# A minibinder for the redox protein FMP46, one variant at a time

The target is the putative mitochondrial redox protein FMP46 from the yeast Kluyveromyces; the stretch used here may be a single domain of it. Its sequence is: MSMFKTIQFQPRVVTLFTHKLESSHAQNLLTALKSNHKNKINIEICQKFPTRDQLEYLAKIDKPDLMEQIPKTESLLKKAAEDPLFGSPLQKCVENGSWNKQTSLWVDWEKAVLGTTVQSLKEKWLPKN

The binder is a 63-residue minibinder: one β-strand followed by three helices. It begins as: QRVRIFEYSDGSYELYRQAKNKIKAAKNPEEAARILREARKILSASFFYFALLLARERFRRQQ

Folding the sequences together gives this model.
Amino acid sequence: MSMFKTIQFQPRVVTLFTHKLESSHAQNLLTALKSNHKNKINIEICQKFPTRDQLEYLAKIDKPDLMEQIPKTESLLKKAAEDPLFGSPLQKCVENGSWNKQTSLWVDWEKAVLGTTVQSLKEKWLPKN
Amino acid sequence: QRVRIFEYSDGSYELYRQAKNKIKAAKNPEEAARILREARKILSASFFYFALLLARERFRRQQ
């Protein structure tokens, strides 16, 4: 039995990437995350641009929905992992056009789903039954 | 109680970089697993996930 397999069973976590937590779009997502779950959930607020590793993974699992938040995803993936963009403040990314100011991005890493709207949470994250 | 909220610190990216370097230097999967258990205590969930992916890929052929 791989010890890596045991480590994979982590507390449930959703990351909310947002340049402005006080915005209506971030607050609407946060409220939906808080109220639509059966079990404990850890919500991680991130106001920094994803690492290149994260961006590459997110594009692999759902490029169309990711591109609603990060329209330049394909060109940004051509950058080196050390590029200052990765991990930079999202407010700066709004200013340079790398981050859509009208949305925030929620990610459930374990379920491998993401989106930018409360509707996407209802469709992808909540149990169907 | 059902929801726990926390924010990234400015140091989170440096902590991830350090964990990544330790995993790259690990001699075997058991050492990488020990590094990951310690990293779990200090990394954000997203960074821990990618440290775990890195370790699994590095030792995939040796396991």
């Amino acid at each position: 039995m791989s010890m890596f397999k045991t480590i994979q069973f982590q507390p449930r976590v959703v990351t909310l990437f947002t340049h402005k937590l006080e915005s209506s779009h971030a607050q609407n997502l946060l409220t939906a995350l808080k109220s639509n779950h059966k079990n404990k959930i850890n919500i991680e607020i991130c106001q920094k641009f994803p690492t290149r590793d994260q961006l590459e993974y997110l594009a692999k699992i759902d490029k169309p929905d990711l591109m609603e938040q990060i329209p330049k995803t394909e060109s940004l993936l051509k950058k080196a992992a050390e590029d200052p963009l990765f991990g930079s403040p999202l407010q700066k990314c709004v200013e340079n056009g790398s981050w859509n100011k009208q949305t925030s991005l929620w990610v459930d890493w374990e379920k491998a789903v993401l989106g930018t709207t409360v509707q996407s949470l209802k469709e992808k994250w909540l149990p169907k039954n | 109680q059902r929801v726990r909220i926390f924010e990234y610190s400015d140091g989170s990216y440096e902590l991830y970089r350090q964990a990544k370097n330790k995993i790259k230097a690990a001699k075997n999967p058991e050492e990488a697993a020990r590094i990951l258990r310690e990293a779990r205590k200090i990394l954000s969930a997203s960074f821990f996930y990618f440290a775990l992916l890195l370790a699994r890929e590095r030792f995939r052929r040796q396991q």

The site has three neighborhoods. One is the edge of a target β-strand, I41 to C46, where the binder's own strand lines up and pairs backbone to backbone. The second is a mixed patch around the target's T51, D53, Q54, Y57 and W109, facing the binder's helices 1 and 3. The third is the target's N-terminal stretch, where M3, F4 and I7 meet helices 2 and 3.

Every structure and every verdict below comes from computation, not from a laboratory measurement, so whether any of these designs really binds is unknown. Each variant is compared with the working design, meaning the best one so far, and its mutations are kept only if it is predicted to do better.

## Strand, helix 1 and helix 2

I'd be very thankful if you could tell me whether the R4→K, K20→F, L36→D variant loses or gains affinity relative to the working design, which is still the starting one.

Prediction: it loses affinity, by a large margin, and the starting design stays. In that design, R4 pairs through its backbone with the target's I43, K20 forms a salt bridge with the target's D53, and L36 sits against the target's F4 and I7. The variant yields no dependable model, so there are no new contacts to compare. A likely factor is L36→D, which brings a negative charge to a greasy spot, but the three mutations aren't tested apart.

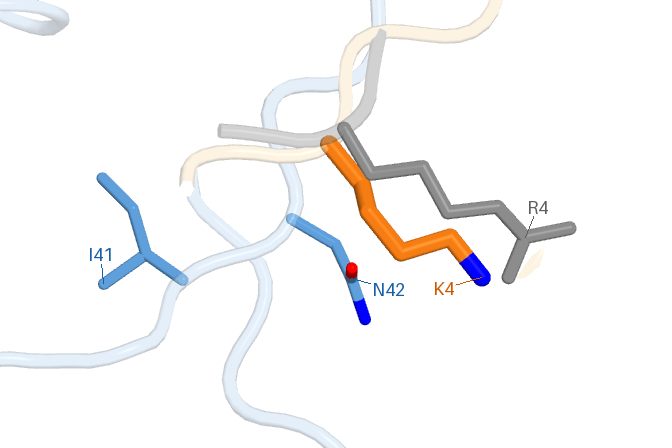
R4→K on the binder's strand, with the old side chain in gray, the new one in orange and the target's I41 and N42 in blue. Only one of the repeated predictions is pictured each time, with dashes for its possible hydrogen bonds; the text follows the consensus of the predictions, so the two can differ.

## The aromatic patch under helix 3

How is binding affected by Y49→F together with F50→M?

Prediction: positively, and by a large margin, so both mutations join the working design. Y49 hydrogen-bonds to the target's Y57 and lies against Y57 and W109. F49 gives up that hydrogen bond, keeps both neighbors and adds the target's F9. M50 holds the same neighbors as F50 did: the target's D53, Q54, Y57 and W109. Losing a polar hydroxyl among aromatic residues may be what helps, though the pair is tested only together.

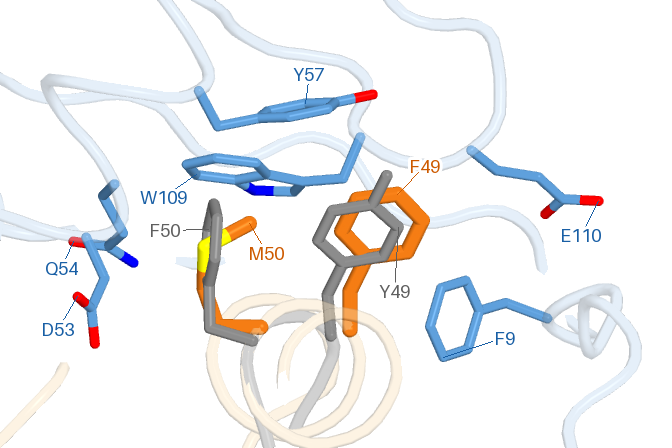
Y49→F and F50→M on helix 3, with the target's F9, D53, Q54, Y57, W109 and E110.

What happens to affinity for the target when R40→L, F49→S and R56→D are introduced into the binder?

Prediction: affinity falls a long way, and the working design is unchanged. S49 keeps only the target's W109, losing F9 and Y57. The other two sites gain: L40 reaches the target's F9, and D56 stays against F4 while adding hydrogen bonds to S2 and to the backbone of M3. Nearby, F59 and Q63 let go of F4. Serine is probably too small and too polar to replace phenylalanine in this patch.

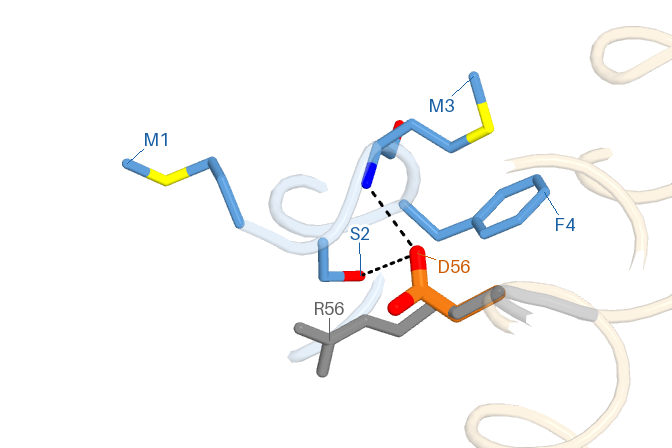
R56→D near the target's M1, S2, M3 and F4, with the old binder laid onto the new pose.

Does the binder bind the target better with L36→R and F49→Y?

Prediction: no, much worse, so neither mutation is kept. Before the change, L36 rests on the target's F4, and F49 on F9, Y57 and W109. Again no trustworthy model emerges, so the new contacts can't be read. Both mutations add polarity where the existing contacts are largely greasy, which is a reasonable suspicion for the drop; how much each contributes is unknown.

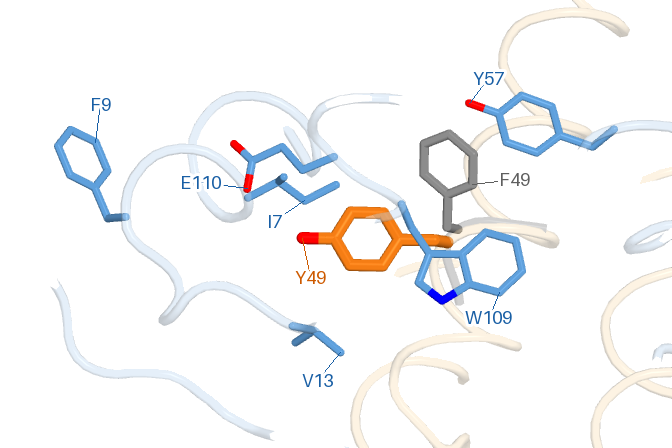
F49→Y on helix 3, with the target's I7, F9, V13, Y57, W109 and E110.

## The paired strand

How would binding to the target shift if the binder took on R2→L, F6→L and M50→K?

Prediction: it would likely weaken, and severely; the working design stands. R2 pairs with the backbone of the target's I41, and its side chain hydrogen-bonds to the backbone of H37. F6 pairs with I43 and I45 and covers N42 and E44. M50 lies against D53, Q54, Y57 and W109. The variant gives no reliable model. Lysine's charge may sit poorly beside Y57 and W109, but the strand mutations could matter as much.

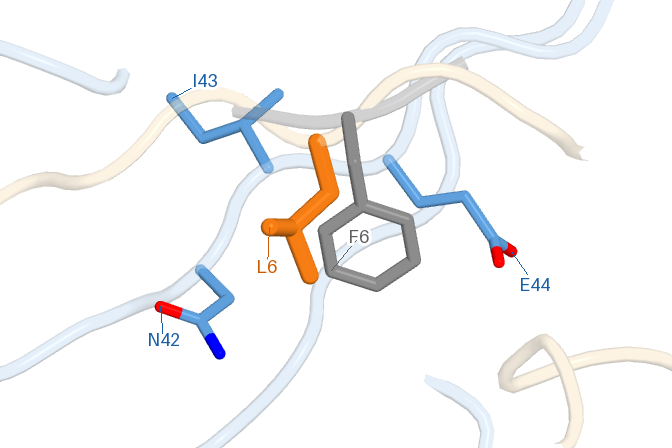
F6→L on the binder's strand, with the target's N42, I43 and E44.

Relative to the working design, is the F6→V, A45→L variant a tighter or a looser binder of the target?

Prediction: looser, by a clear but not extreme amount, so F6 and A45 remain. V6 keeps its backbone pairing with the target's I43 and I45 but no longer covers N42 and E44. L45 trades the target's F9 for N42 while holding on to V13 and its backbone hydrogen bond to E44. P29 also loses touch with the target's F4. With contacts both lost and gained, the drop is only partly explained.

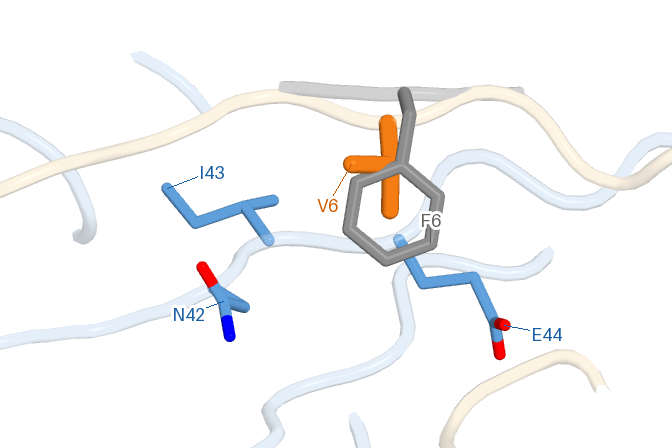
F6→V on the binder's strand, with the target's N42, I43 and E44.

Could you tell me whether the F6→V, Y8→M, F48→W variant loses or gains affinity relative to the working design?

Prediction: it gains affinity, clearly, and all three mutations are carried forward. V6 again keeps the backbone pairing and drops the side-chain contacts. M8 gives up a hydrogen bond to the target's E44 but still lies against E44 and C46 and pairs with I45. W48 loses the steady contact F48 had with the target's I7 and F9, while F49 picks up E110. On balance more contact is lost than gained, so the contacts don't explain the improvement.

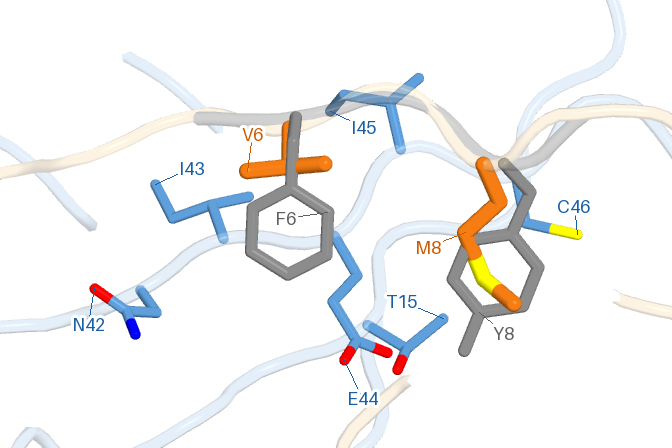
F6→V and Y8→M on the binder, with the target's T15, N42, I43, E44, I45 and C46.

How is binding affected by R4→I, I5→Y and L53→F?

Prediction: negatively, and strongly; none of the three is kept. F53 stays against the target's Y57, as L53 did, so the visible change is in the strand. Position 4 now pairs with the target's I43 and I45 instead of I41 and I43, V6 loses its pairing with I43, and Y5 touches L21 and I45 where I5 touched I43 and I45. Tyrosine is much bulkier than isoleucine, which may be what disturbs the pairing.

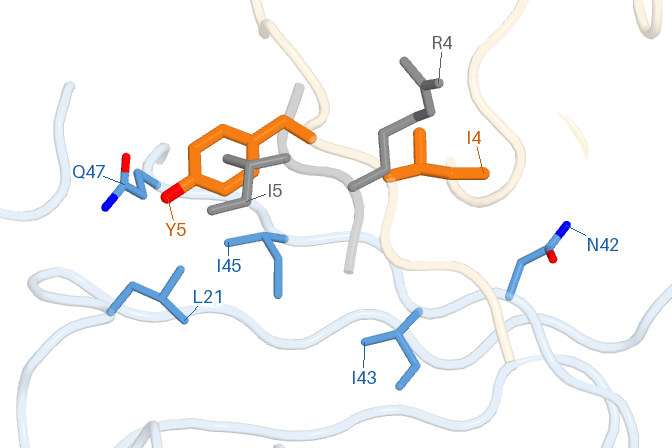
R4→I and I5→Y near the target's L21, N42, I43, I45 and Q47, with the old binder laid onto the new pose.

What happens to affinity for the target when R2→H and R40→A are introduced?

Prediction: affinity holds steady, and the working design keeps both arginines. H2 preserves the backbone pairing with the target's I41 and adds contact with K40. Position 40 has no steady target contact before or after. Q63 loses a hydrogen bond to the target's S2. The likely reason for so little change is that position 2 contributes mainly through its backbone, which the mutation leaves alone.

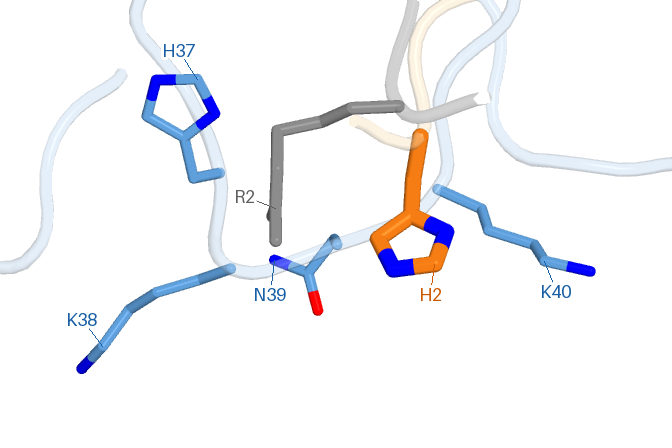
R2→H at the start of the binder's strand, with the target's H37, K38, N39 and K40.

## Where helix 3 begins, and where it meets F4

Does the binder bind the target better with R17→Y, S44→V and A45→L?

Prediction: yes, clearly better, and all three mutations are adopted. R17 touches nothing steadily, while Y17 grazes the target's T51, A81 and F86. V44 settles against the target's E44, which S44 only brushed. L45 keeps what A45 had: contact with the target's V13 and a backbone hydrogen bond to E44. The added surface at positions 17 and 44 may help. A45→L also appeared in a weaker variant, beside F6→V, so it earns no separate credit.

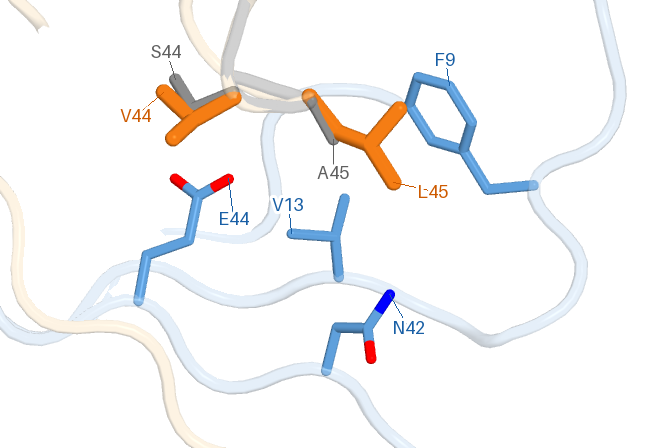
S44→V and A45→L at the start of helix 3, with the target's F9, V13, N42 and E44.

How would binding to the target shift if the binder took on R4→E, F49→L and R56→P?

Prediction: it would likely weaken, plainly though not drastically, so the working design holds. E4 keeps its backbone pairing and gains a salt bridge with the target's K40. But L49 swaps the target's F9, Y57, W109 and E110 for I7 alone, and P56 loses R56's contact with F4 and its hydrogen bonds to T6 and to the backbone of F4. One new salt bridge probably doesn't repay those losses.

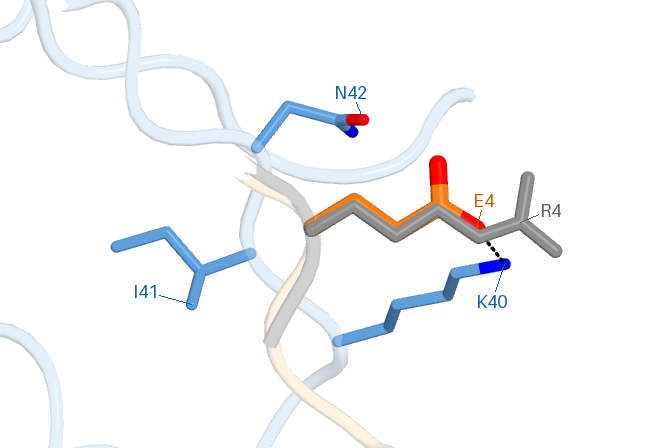
R4→E on the binder's strand, with the target's K40, I41 and N42.

Relative to the working design, is the L45→K, F47→L, R56→N variant a tighter or a looser binder?

Prediction: looser, by a clear margin, and nothing is carried over. K45 still touches the target's V13, adds F9 and keeps the backbone hydrogen bond to E44. N56 stays with F4 but loses T6. L47 only skims the target's T51 and Q54, which F47 covers firmly, and Y13 loses its hydrogen bonds to the backbone of K48 and F49. Leucine's smaller size at position 47 is one plausible cause.

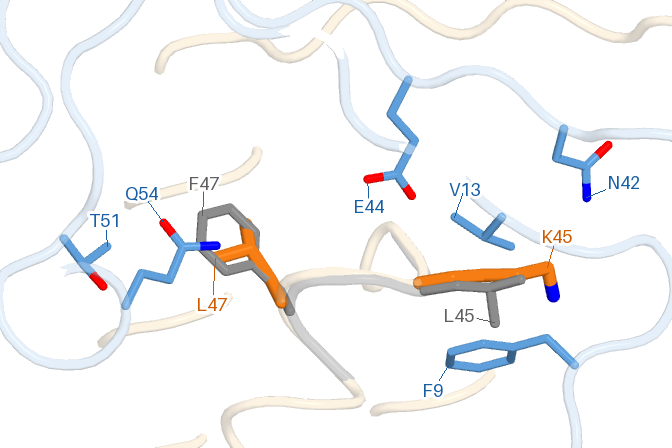
F47→L and L45→K on helix 3, with the target's F9, V13, N42, E44, T51 and Q54.

## Helix 1 and the outer contacts

Does the V3→Y, Y16→N, E30→V variant lose or gain affinity relative to the working design?

Prediction: it loses a great deal of affinity, and all three original residues stay. V3 nestles against the target's K34 and I43, Y16 covers T51 and hydrogen-bonds to D53, and E30 touches M3. The model doesn't settle on a believable arrangement, so the replacements can't be judged by their contacts. Asparagine is much smaller than tyrosine and may not fill the space Y16 occupies, but this is only one of three candidates.

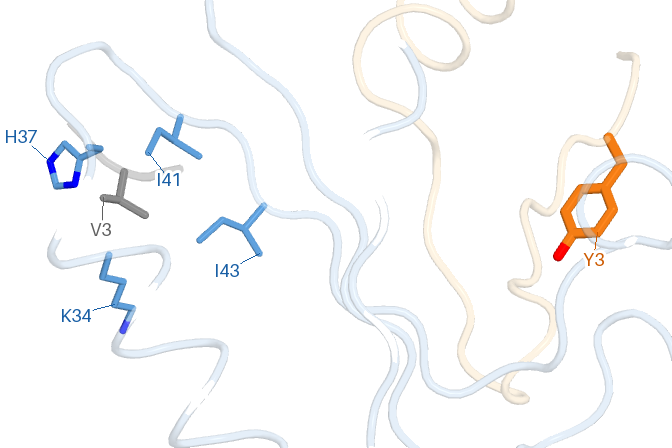
V3→Y near the target's K34, H37, I41 and I43, with the variant laid onto the earlier design's pose.

How is binding affected by R4→K, F47→W and Q63→H?

Prediction: negatively, by a large margin, so the working design stays. K4 pairs with the target's I43 and I45 rather than I41 and I43, and M8 loses its pairing with I45. W47 keeps T51 but drops Q54, and H63 loses the target's M1. L36 and R37 gain I7. Tryptophan is larger than phenylalanine and may fit less well at position 47, though the contacts can't show whether it causes the change in the strand.

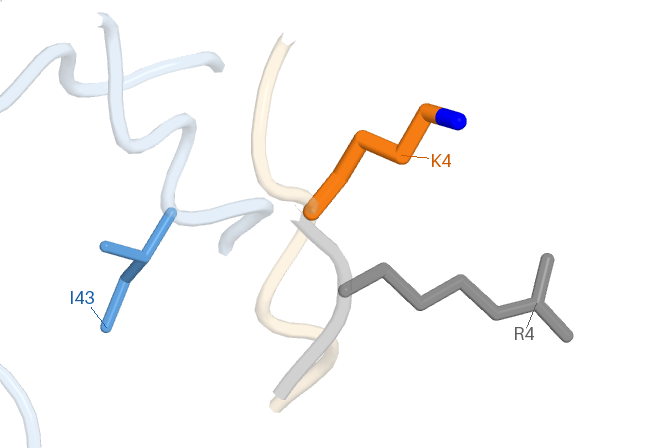
R4→K near the target's I43, with the old binder laid onto the new pose.

What happens to affinity when K20→V, F49→M and A55→G are introduced into the binder?

Prediction: affinity falls sharply, and none of the mutations is kept. V20 merely grazes the target's D53, where K20 has a salt bridge. M49 holds V13 and W109 but loses F9, Y57 and E110, and G55 scarcely meets F4. D10 also loses its salt bridge with the target's K48. Valine carries no charge to answer D53, which probably accounts for part of the fall.

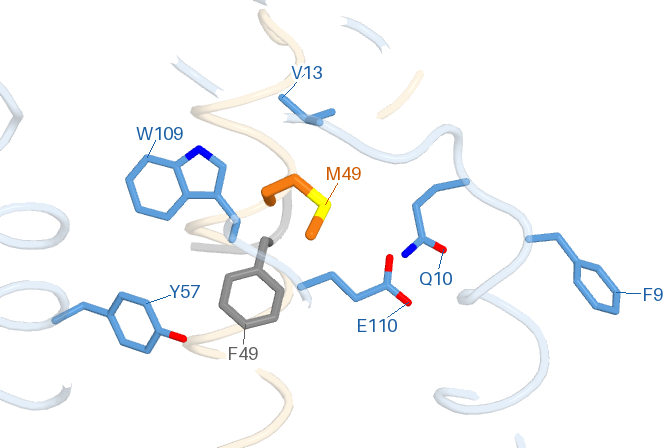
F49→M on helix 3, with the target's F9, Q10, V13, Y57, W109 and E110.

Does the binder bind the target better with R2→Q and Y13→R?

Prediction: no, far worse, so R2 and Y13 remain. Q2 keeps the backbone pairing with the target's I41 and loses only its contact with K40. Y13 lies against the target's C46, K48, T51 and G87 and hydrogen-bonds to the backbone of K48 and F49. R13 keeps T51 and G87, swaps those hydrogen bonds for one to the backbone of G87, and puts its positive charge near that of K48. That repulsion is a likely contributor.

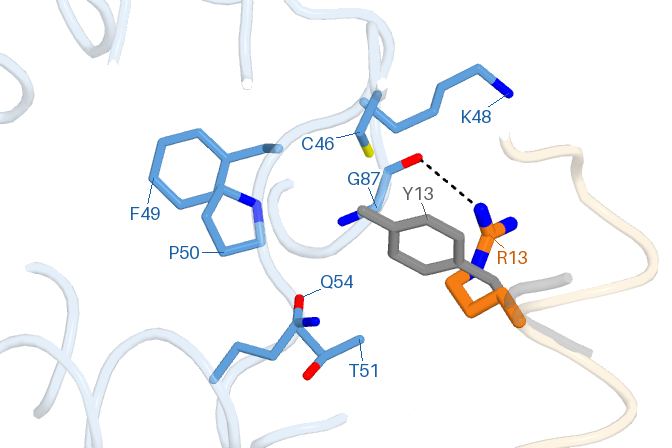
Y13→R on helix 1, with the target's C46, K48, F49, P50, T51, Q54 and G87.

## Back to the aromatic patch

How would binding to the target shift if the binder took on E7→Y, Y16→F and F49→V?

Prediction: it would probably not shift, so the working design is retained. Y7 sits firmly on the target's I45, which E7 only brushed. F16 gives up the hydrogen bond to D53 but stays against D53 and T51. V49 keeps F9 and W109 while losing Y57 and E110. Gains and losses may simply cancel, which would hide any effect of a single mutation.

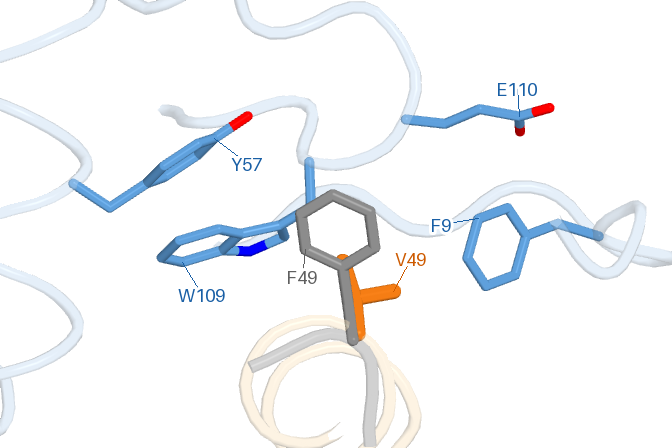
F49→V on helix 3, with the target's F9, Y57, W109 and E110.

Relative to the working design, is the E30→D, L36→Y, F49→Y variant a tighter or a looser binder of the target?

Prediction: looser, by a large margin, and none of its mutations is kept. D30 loses the target's M3. Y36 exchanges L36's contact with F4 for a hydrogen bond to Q10. Y49 keeps W109 and E110 and gains V13, but loses F9 and Y57. Y13 also loses its contact with C46 and its hydrogen bond to the backbone of K48. Tyrosine's polar hydroxyl may suit neither greasy position, though the variant can't say which matters more.

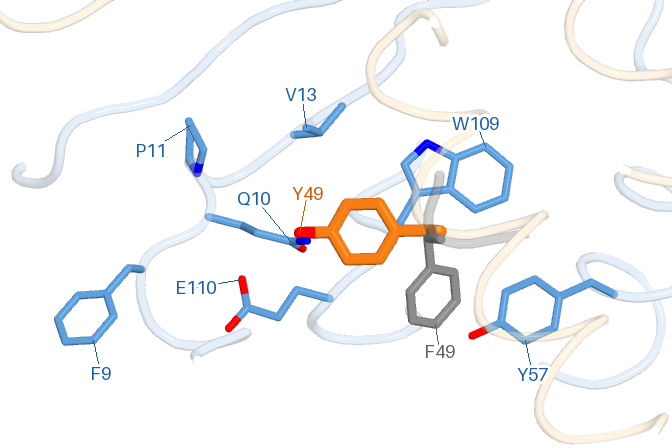
F49→Y on helix 3, with the target's F9, Q10, P11, V13, Y57, W109 and E110.

## The best design and what this target wants

The best design is the one that took on R17→Y, S44→V and A45→L, on top of F6→V, Y8→M, F48→W, Y49→F and F50→M. It is predicted to bind far better than the starting design. Its sequence is: QRVRIVEMSDGSYELYYQAKNKIKAAKNPEEAARILREARKILVLSFWFMALLLARERFRRQQ

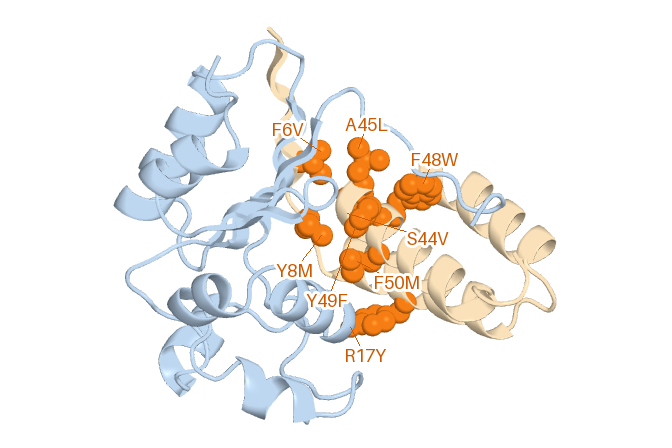
The whole final complex, with the target in pale blue, the binder in pale orange and the side chains that differ from the start as orange spheres.

The predictions favor a binder strand that pairs cleanly with the target's I41, I43 and I45. Position 2 appears tolerant, since histidine there, alongside R40→A, changes nothing. Compact, greasy V3 and I5 suit the strand's contacts; tyrosine at either place came with a large predicted loss. Every replacement of R4 also came with a loss, though never alone.

On helix 3, position 49 favors a greasy side chain beside the target's F9, Y57 and W109. Phenylalanine is the best supported. Valine held even in company, leucine and methionine came with losses, and serine and tyrosine with large ones. F47 seems well sized for T51 and Q54, as both leucine and tryptophan accompanied losses. R56 looks worth keeping for F4 and T6.

On helix 2, L36 should stay greasy against the target's F4: aspartate, arginine and tyrosine all appeared in variants predicted to be far weaker.

On helix 1, the predictions favor keeping K20 opposite the target's D53, and Y13 over K48, T51 and G87. At position 16 an aromatic ring seems to matter more than the hydroxyl, since phenylalanine held even while asparagine came with a large loss.

What to avoid, then, is polarity or charge against F4 and the aromatic patch, added positive charge near K48, and bulk in the paired strand. Most of these mutations were tested in groups, so each lesson is a computed tendency, best checked one mutation at a time.